The target is the ATPase component of an ABC-type antimicrobial peptide transport system from Eubacteriales.

Target sequence: MNEKRLTLYRRKHLGYIFQQYNLIPNLNIKENVEIGAYLSDNPLDTDEILKTLGLYEHRHKLPNQLSGGQQQRTAIGRAIIKNPDILLCDEPTGALDYKTSKDILKLISDVNKKFGNTVVMVTHNDAIKNMADRVIKLRDGMIRKNYINENKIAAEDLDW

Starting minibinder sequence: GKYLVMLVRFDEGDVHASYGYVDSEEEFDRFNEEALRQVAEALRRTESERVFMKLLFAMEVLMFLAEKEGKDELYERVKRAVEEAFERWDRR

Structure prediction before any mutation:
Amino acid sequence: MNEKRLTLYRRKHLGYIFQQYNLIPNLNIKENVEIGAYLSDNPLDTDEILKTLGLYEHRHKLPNQLSGGQQQRTAIGRAIIKNPDILLCDEPTGALDYKTSKDILKLISDVNKKFGNTVVMVTHNDAIKNMADRVIKLRDGMIRKNYINENKIAAEDLDW
Amino acid sequence: GKYLVMLVRFDEGDVHASYGYVDSEEEFDRFNEEALRQVAEALRRTESERVFMKLLFAMEVLMFLAEKEGKDELYERVKRAVEEAFERWDRR
């Protein structure tokens, strides 16, 4: 895929979850999620997304009224509302404690099952490979391993 | 009333947004139109995919703010700037 085609693909089909939540502190949770829809041709329903994320009852709260895990759930909602084919997660638990990290990984797995998107996760946490269908390991920009994981572990059962 | 505006800052090739309130529609237009100019210029220049995606998010925020305050002209200018950025990127 050349660079031009990759950019078009990102416009329409890629949801992006950053390590830092990057939520707008002046807007409530529902508004923060809705922002992700503005460049989408066929966005998902905001209230359905909020219910899936366990955030519906908190939808009018500001980000500073939420835990770090709830803020990351909001950022995930913002990424999936655009109805992406691919959800790219860049260190999605890098700012979270252990228990909350497992909750977020479980959420990402549940989103994957519910919406059928492909999840690509970039992480330094080696344990996360155990929940993935395919593991690709890079070193100095080169592929060192690329294999199918035949012994997947559920996100809630990961240990590190 | 109070009007929410976006301020952008560029640091070592990265972009950071912050938000504040202003008291008039004239200030709303001034600050958010300046943010649009800065973000659009950065979209044309950046070679970083990560920064490009952050700038697109900033554009989504500007579209939200424009829609919320009924600023149809600002909304369409943001949308056009995004379209131009994608067209330019596709020609690279």

All structures and binding outcomes here come from computation, not measurement.

For the Y19E mutant, we'd expect much weaker binding than for the starting design, which remains the incumbent. Y19, on the binder's second strand, rests against the target's I24, and with glutamate there the complex has no reliable arrangement. A charged group is probably a poor substitute for a ring beside this hydrophobic residue.

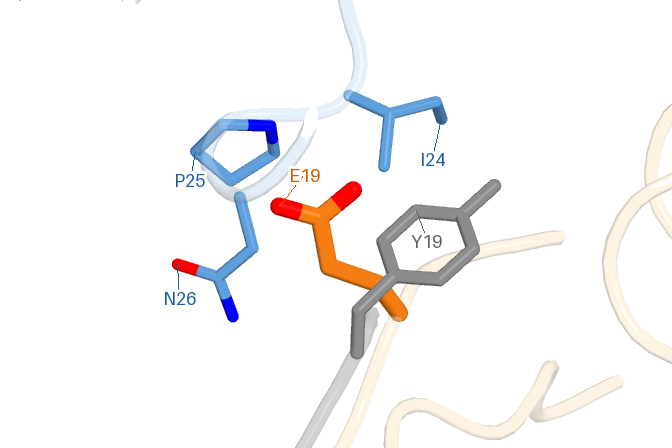
Y19E near target residues I24, P25 and N26, with the old side chain gray, the new one orange and the target's residues blue. In every panel, a dashed line is a polar contact in that particular model; the description keeps to bonds found in a majority of the models.

Honestly, the M63N mutant looks like a big step backward in predicted binding. M63, on the binder's second helix, lies against the target's Y38 and L39, whereas asparagine leaves both and only grazes the target's R11. Nearby contacts rearrange too, suggesting that a short, polar side chain cannot keep this stretch seated.

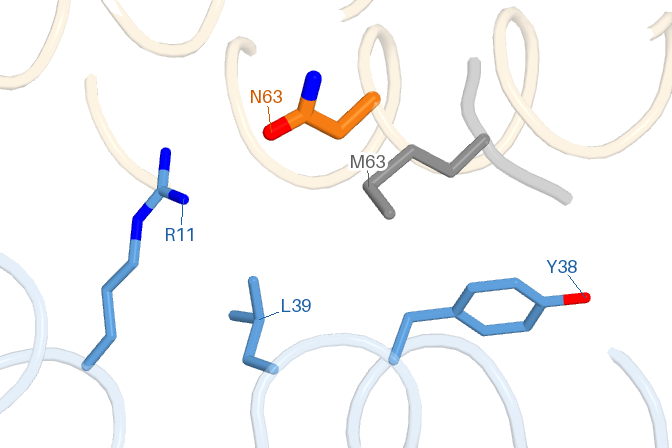
M63N with target residues R11, Y38 and L39.

The L56Y mutant's predicted affinity sinks below the incumbent's. On the second helix, tyrosine makes fuller contact with the target's L39 than leucine does, but the binder's E60 loses the target's Y38. The extra bulk may disturb the neighboring fit.

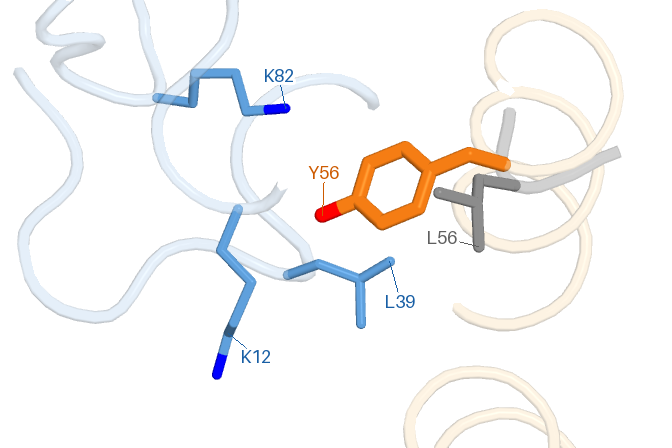
L56Y with target residues K12, L39 and K82.

When F64I is introduced into the incumbent, modelled binding is greatly weakened. F64, on the second helix, nestles among the target's L27, E31, I35 and Y38, and the mutant cannot be placed with confidence. Isoleucine is also hydrophobic, so the ring's size and flat shape likely matter.

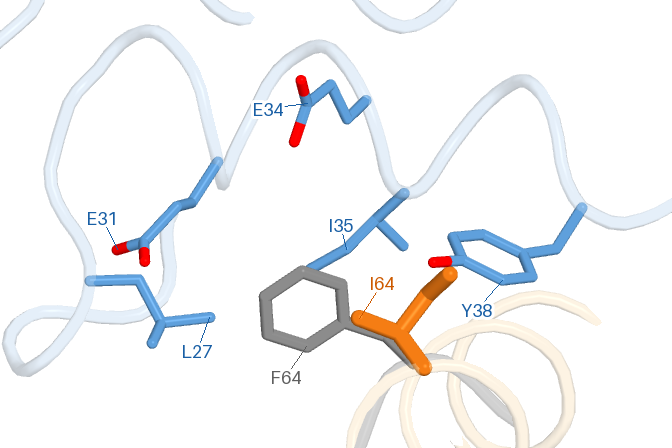
F64I laid onto the earlier design's pose, with target residues L27, E31, I35 and Y38.

V61T in the binder is expected to raise affinity, and this mutant becomes the incumbent. Valine, on the second helix, touches the target's I24 and I35. Threonine keeps I24, while the binder's E60 picks up I35. Trading a methyl for a hydroxyl may let the helix settle differently, though the contacts don't clearly explain the gain.

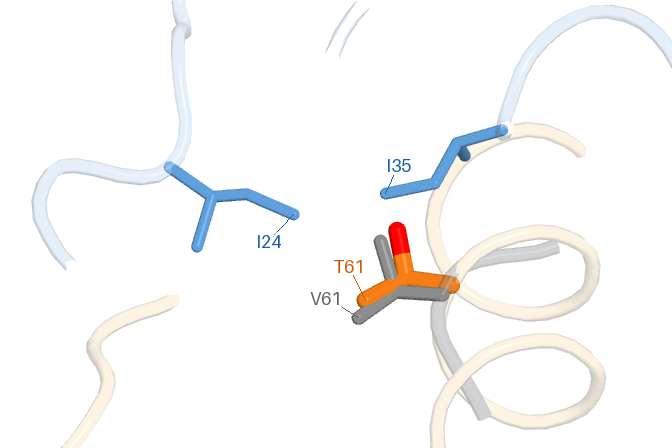
V61T with target residues I24 and I35.

For the K54M mutant, we'd expect binding on par with the incumbent's, so lysine stays. Methionine keeps this second-helix position against the target's F18 and adds its N22. Meanwhile the binder's R50 gains F18 but loses a salt bridge to the target's D90, so the effects may cancel.

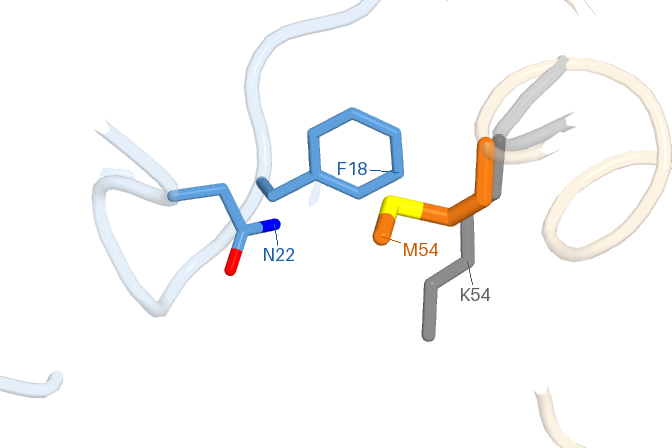
K54M with target residues F18 and N22.

The L56T mutant looks like a wash in the predictions and is not kept. Like leucine, threonine only brushes the target's L39, which the binder's F86 now contacts. Set beside L56Y, this suggests that position 56 accepts a smaller side chain more readily than a larger one.

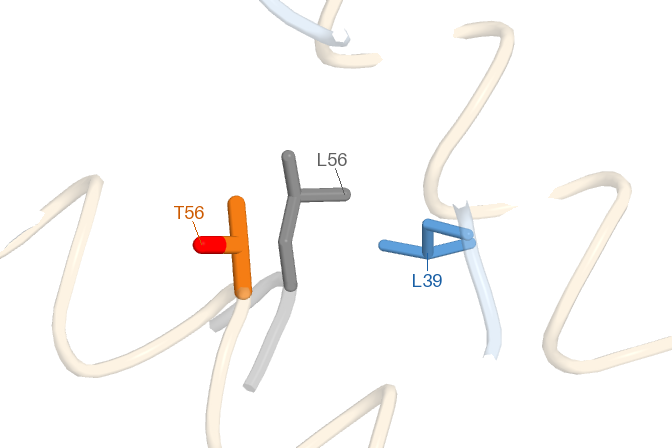
L56T with target residue L39.

The F64Q mutant's computed affinity falls far below the incumbent's. Without the ring lying among the target's L27, E31, I35 and Y38, no dependable binding mode emerges. Flexible, polar glutamine presumably fills this largely hydrophobic site poorly.

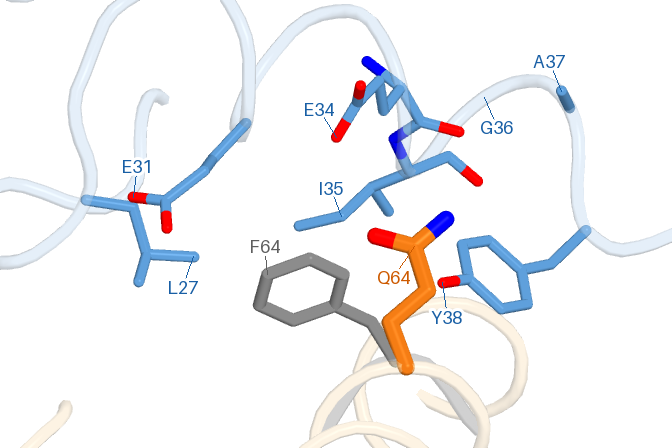
F64Q laid onto the earlier design's pose, with target residues including L27, E31, I35 and Y38.

When R50L is introduced, predicted binding is essentially unchanged, and the incumbent stands. Arginine, on the second helix, touches the target's Y16 and forms a salt bridge with its D90. Leucine keeps Y16 and exchanges the bridge for contact with the target's F18, so that charge pair seems dispensable.

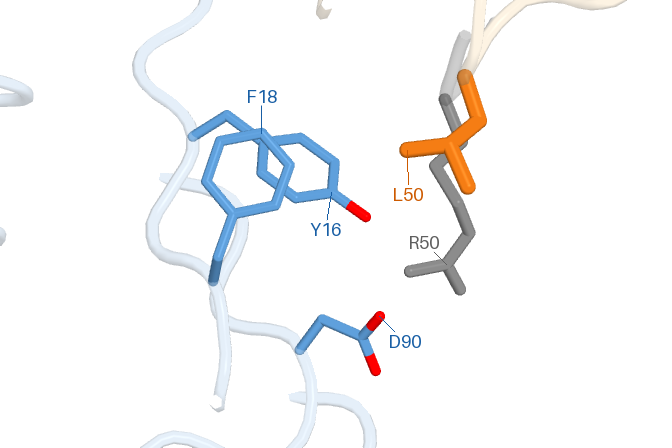
R50L with target residues Y16, F18 and D90.

L4Y in the binder is expected to lower affinity sharply. L4, on the first strand, meets the target's N26 and L27. Tyrosine keeps both, reaches the target's I24 and hydrogen-bonds to the backbone of N26. The binder's R50 loses its salt bridge, but that also happens in neutral mutants. The contacts don't explain this result: touching more of the target is no guarantee of a better design.

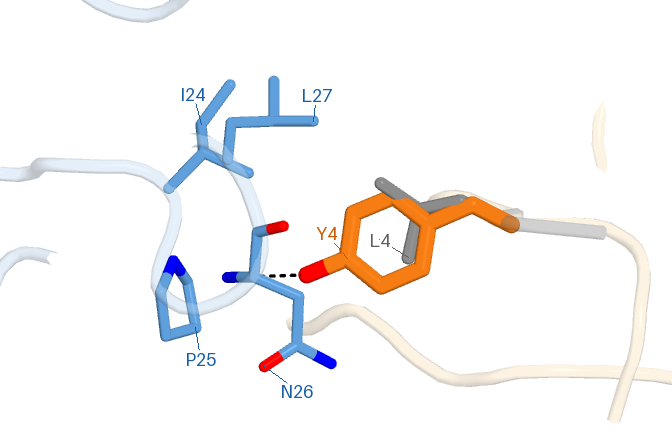
L4Y with target residues I24, P25, N26 and L27.

For the F64V mutant, we'd expect far weaker binding than the incumbent's. Phenylalanine spans the target's surface from L27 to Y38, while valine leaves the binder's placement uncertain. Together with isoleucine and glutamine, this points to a need for a large aromatic side chain.

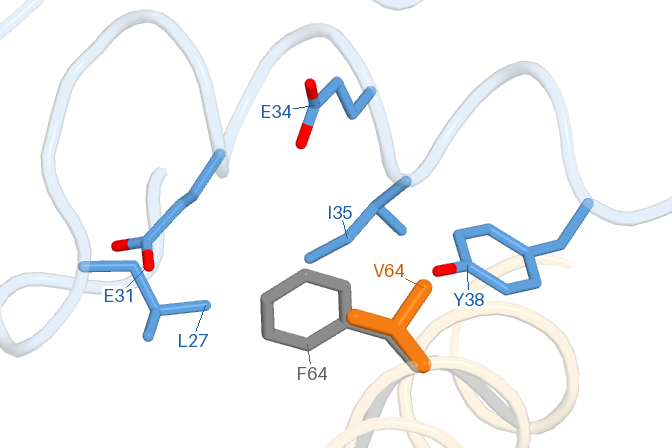
F64V laid onto the earlier design's pose, with target residues L27, E31, I35 and Y38.

Honestly, the R92D mutant looks like a wash for predicted binding, and it is set aside. Neither side chain makes lasting contact with the target from the binder's C-terminus, which is probably why reversing the charge matters so little.

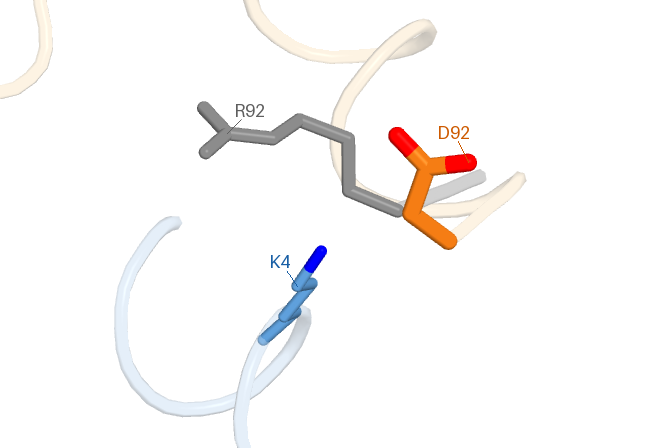
R92D with target residue K4.

The E60Y mutant's predicted affinity drops far below the incumbent's. E60, on the second helix, fits against the target's I35, G36, Y38 and L39, but the mutant has no convincing docked position. There may be too little room for a rigid ring.

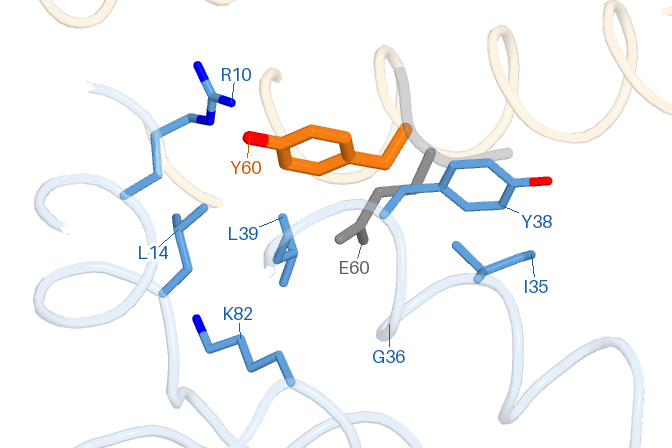
E60Y with target residues including I35, G36, Y38, L39 and K82.

When E49L is introduced into the incumbent, modelled binding improves, and the change is carried forward alongside V61T. Glutamate, on the second helix, forms a salt bridge with the target's R11, whereas leucine leans on the target's L14. The binder's R50 also loses its bridge, and its F86 leaves the target's L8. Covering hydrophobic surface plausibly outweighs these losses, since water competes strongly for exposed charges.

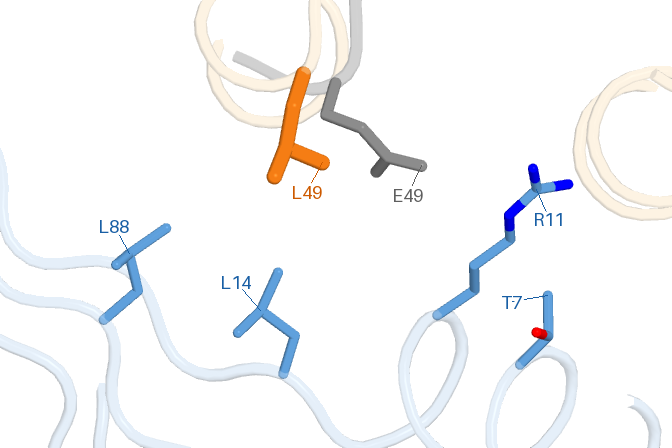
E49L with target residues T7, R11, L14 and L88.

E60D in the binder is expected to lower affinity greatly. Aspartate keeps the target's I35 and L39, even hydrogen-bonding to the L39 backbone, but loses its G36 and Y38. The binder's L56 also slips off L39. The charge is the same, so this result and E60Y together suggest that length and shape matter here.

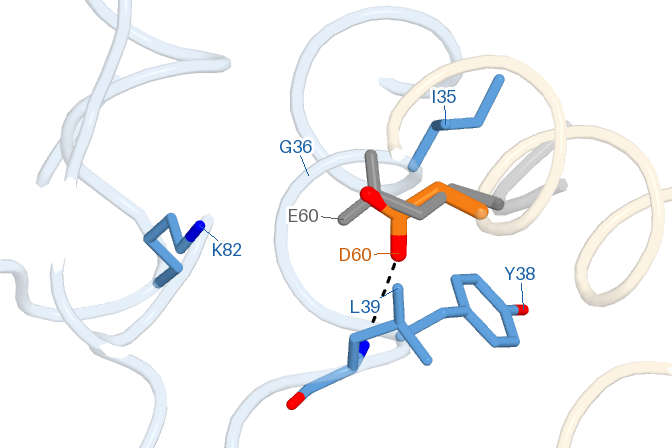
E60D with target residues I35, G36, Y38, L39 and K82.

For the K2R mutant, we'd expect binding level with the incumbent's, so the change is not kept. This loop position near the binder's N-terminus stays positive and has no stable contact with the target either way. Contacts shift elsewhere without evident consequence.

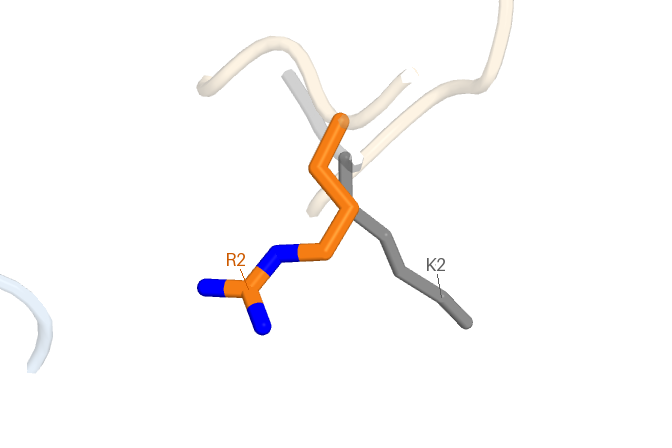
K2R, with no target residue close enough to be drawn.

The Y21L mutant looks like a draw in predicted binding, and tyrosine stays. Y21, on the second strand, rests on the target's N26, which leucine only skims, while the binder's T61 gains the target's I35. Either the ring contributes little or the new contact compensates.

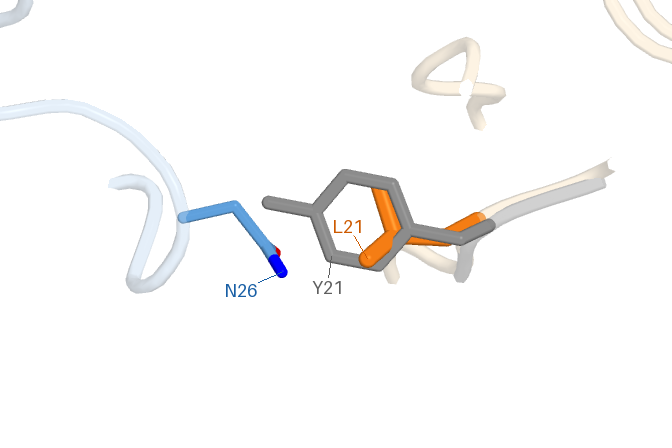
Y21L with target residue N26.

The best design overall carries V61T and E49L. It is predicted to bind far better than the starting design, and its interface is modelled with confidence.

Final sequence: GKYLVMLVRFDEGDVHASYGYVDSEEEFDRFNEEALRQVAEALRRTESLRVFMKLLFAMETLMFLAEKEGKDELYERVKRAVEEAFERWDRR

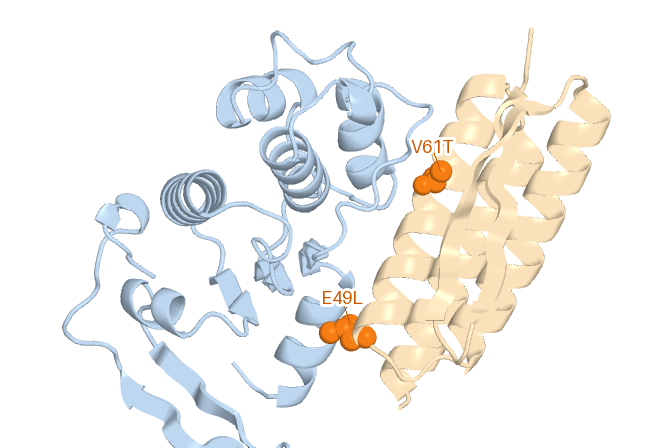
The final complex, with the target pale blue, the binder pale orange and the changed side chains, L49 and T61, as orange spheres.

Against this target, the predictions favor a binder that lays its second helix along a largely hydrophobic surface. On that helix, position 64 wants phenylalanine's ring among the target's L27, E31, I35 and Y38. Position 63 wants a long, nonpolar side chain such as methionine against the target's Y38 and L39, and position 60 wants glutamate's reach across the target's I35, G36, Y38 and L39. Threonine is favored over valine at 61, beside the target's I24, and leucine over glutamate at 49, beside the target's L14. On the binder's strands, the predictions favor keeping the aromatic Y19 against the target's I24 and the aliphatic L4 against the target's N26 and L27.

Binder positions 2, 21, 50, 54 and 92 each tolerate the one change tried, without benefit. The things to avoid are tyrosine's bulk at 4, 56 or 60, a negative charge at 19, and smaller side chains at 60, 63 or 64. Throughout, the predictions appear to reward a side chain that fits its site more than an extra hydrogen bond or salt bridge.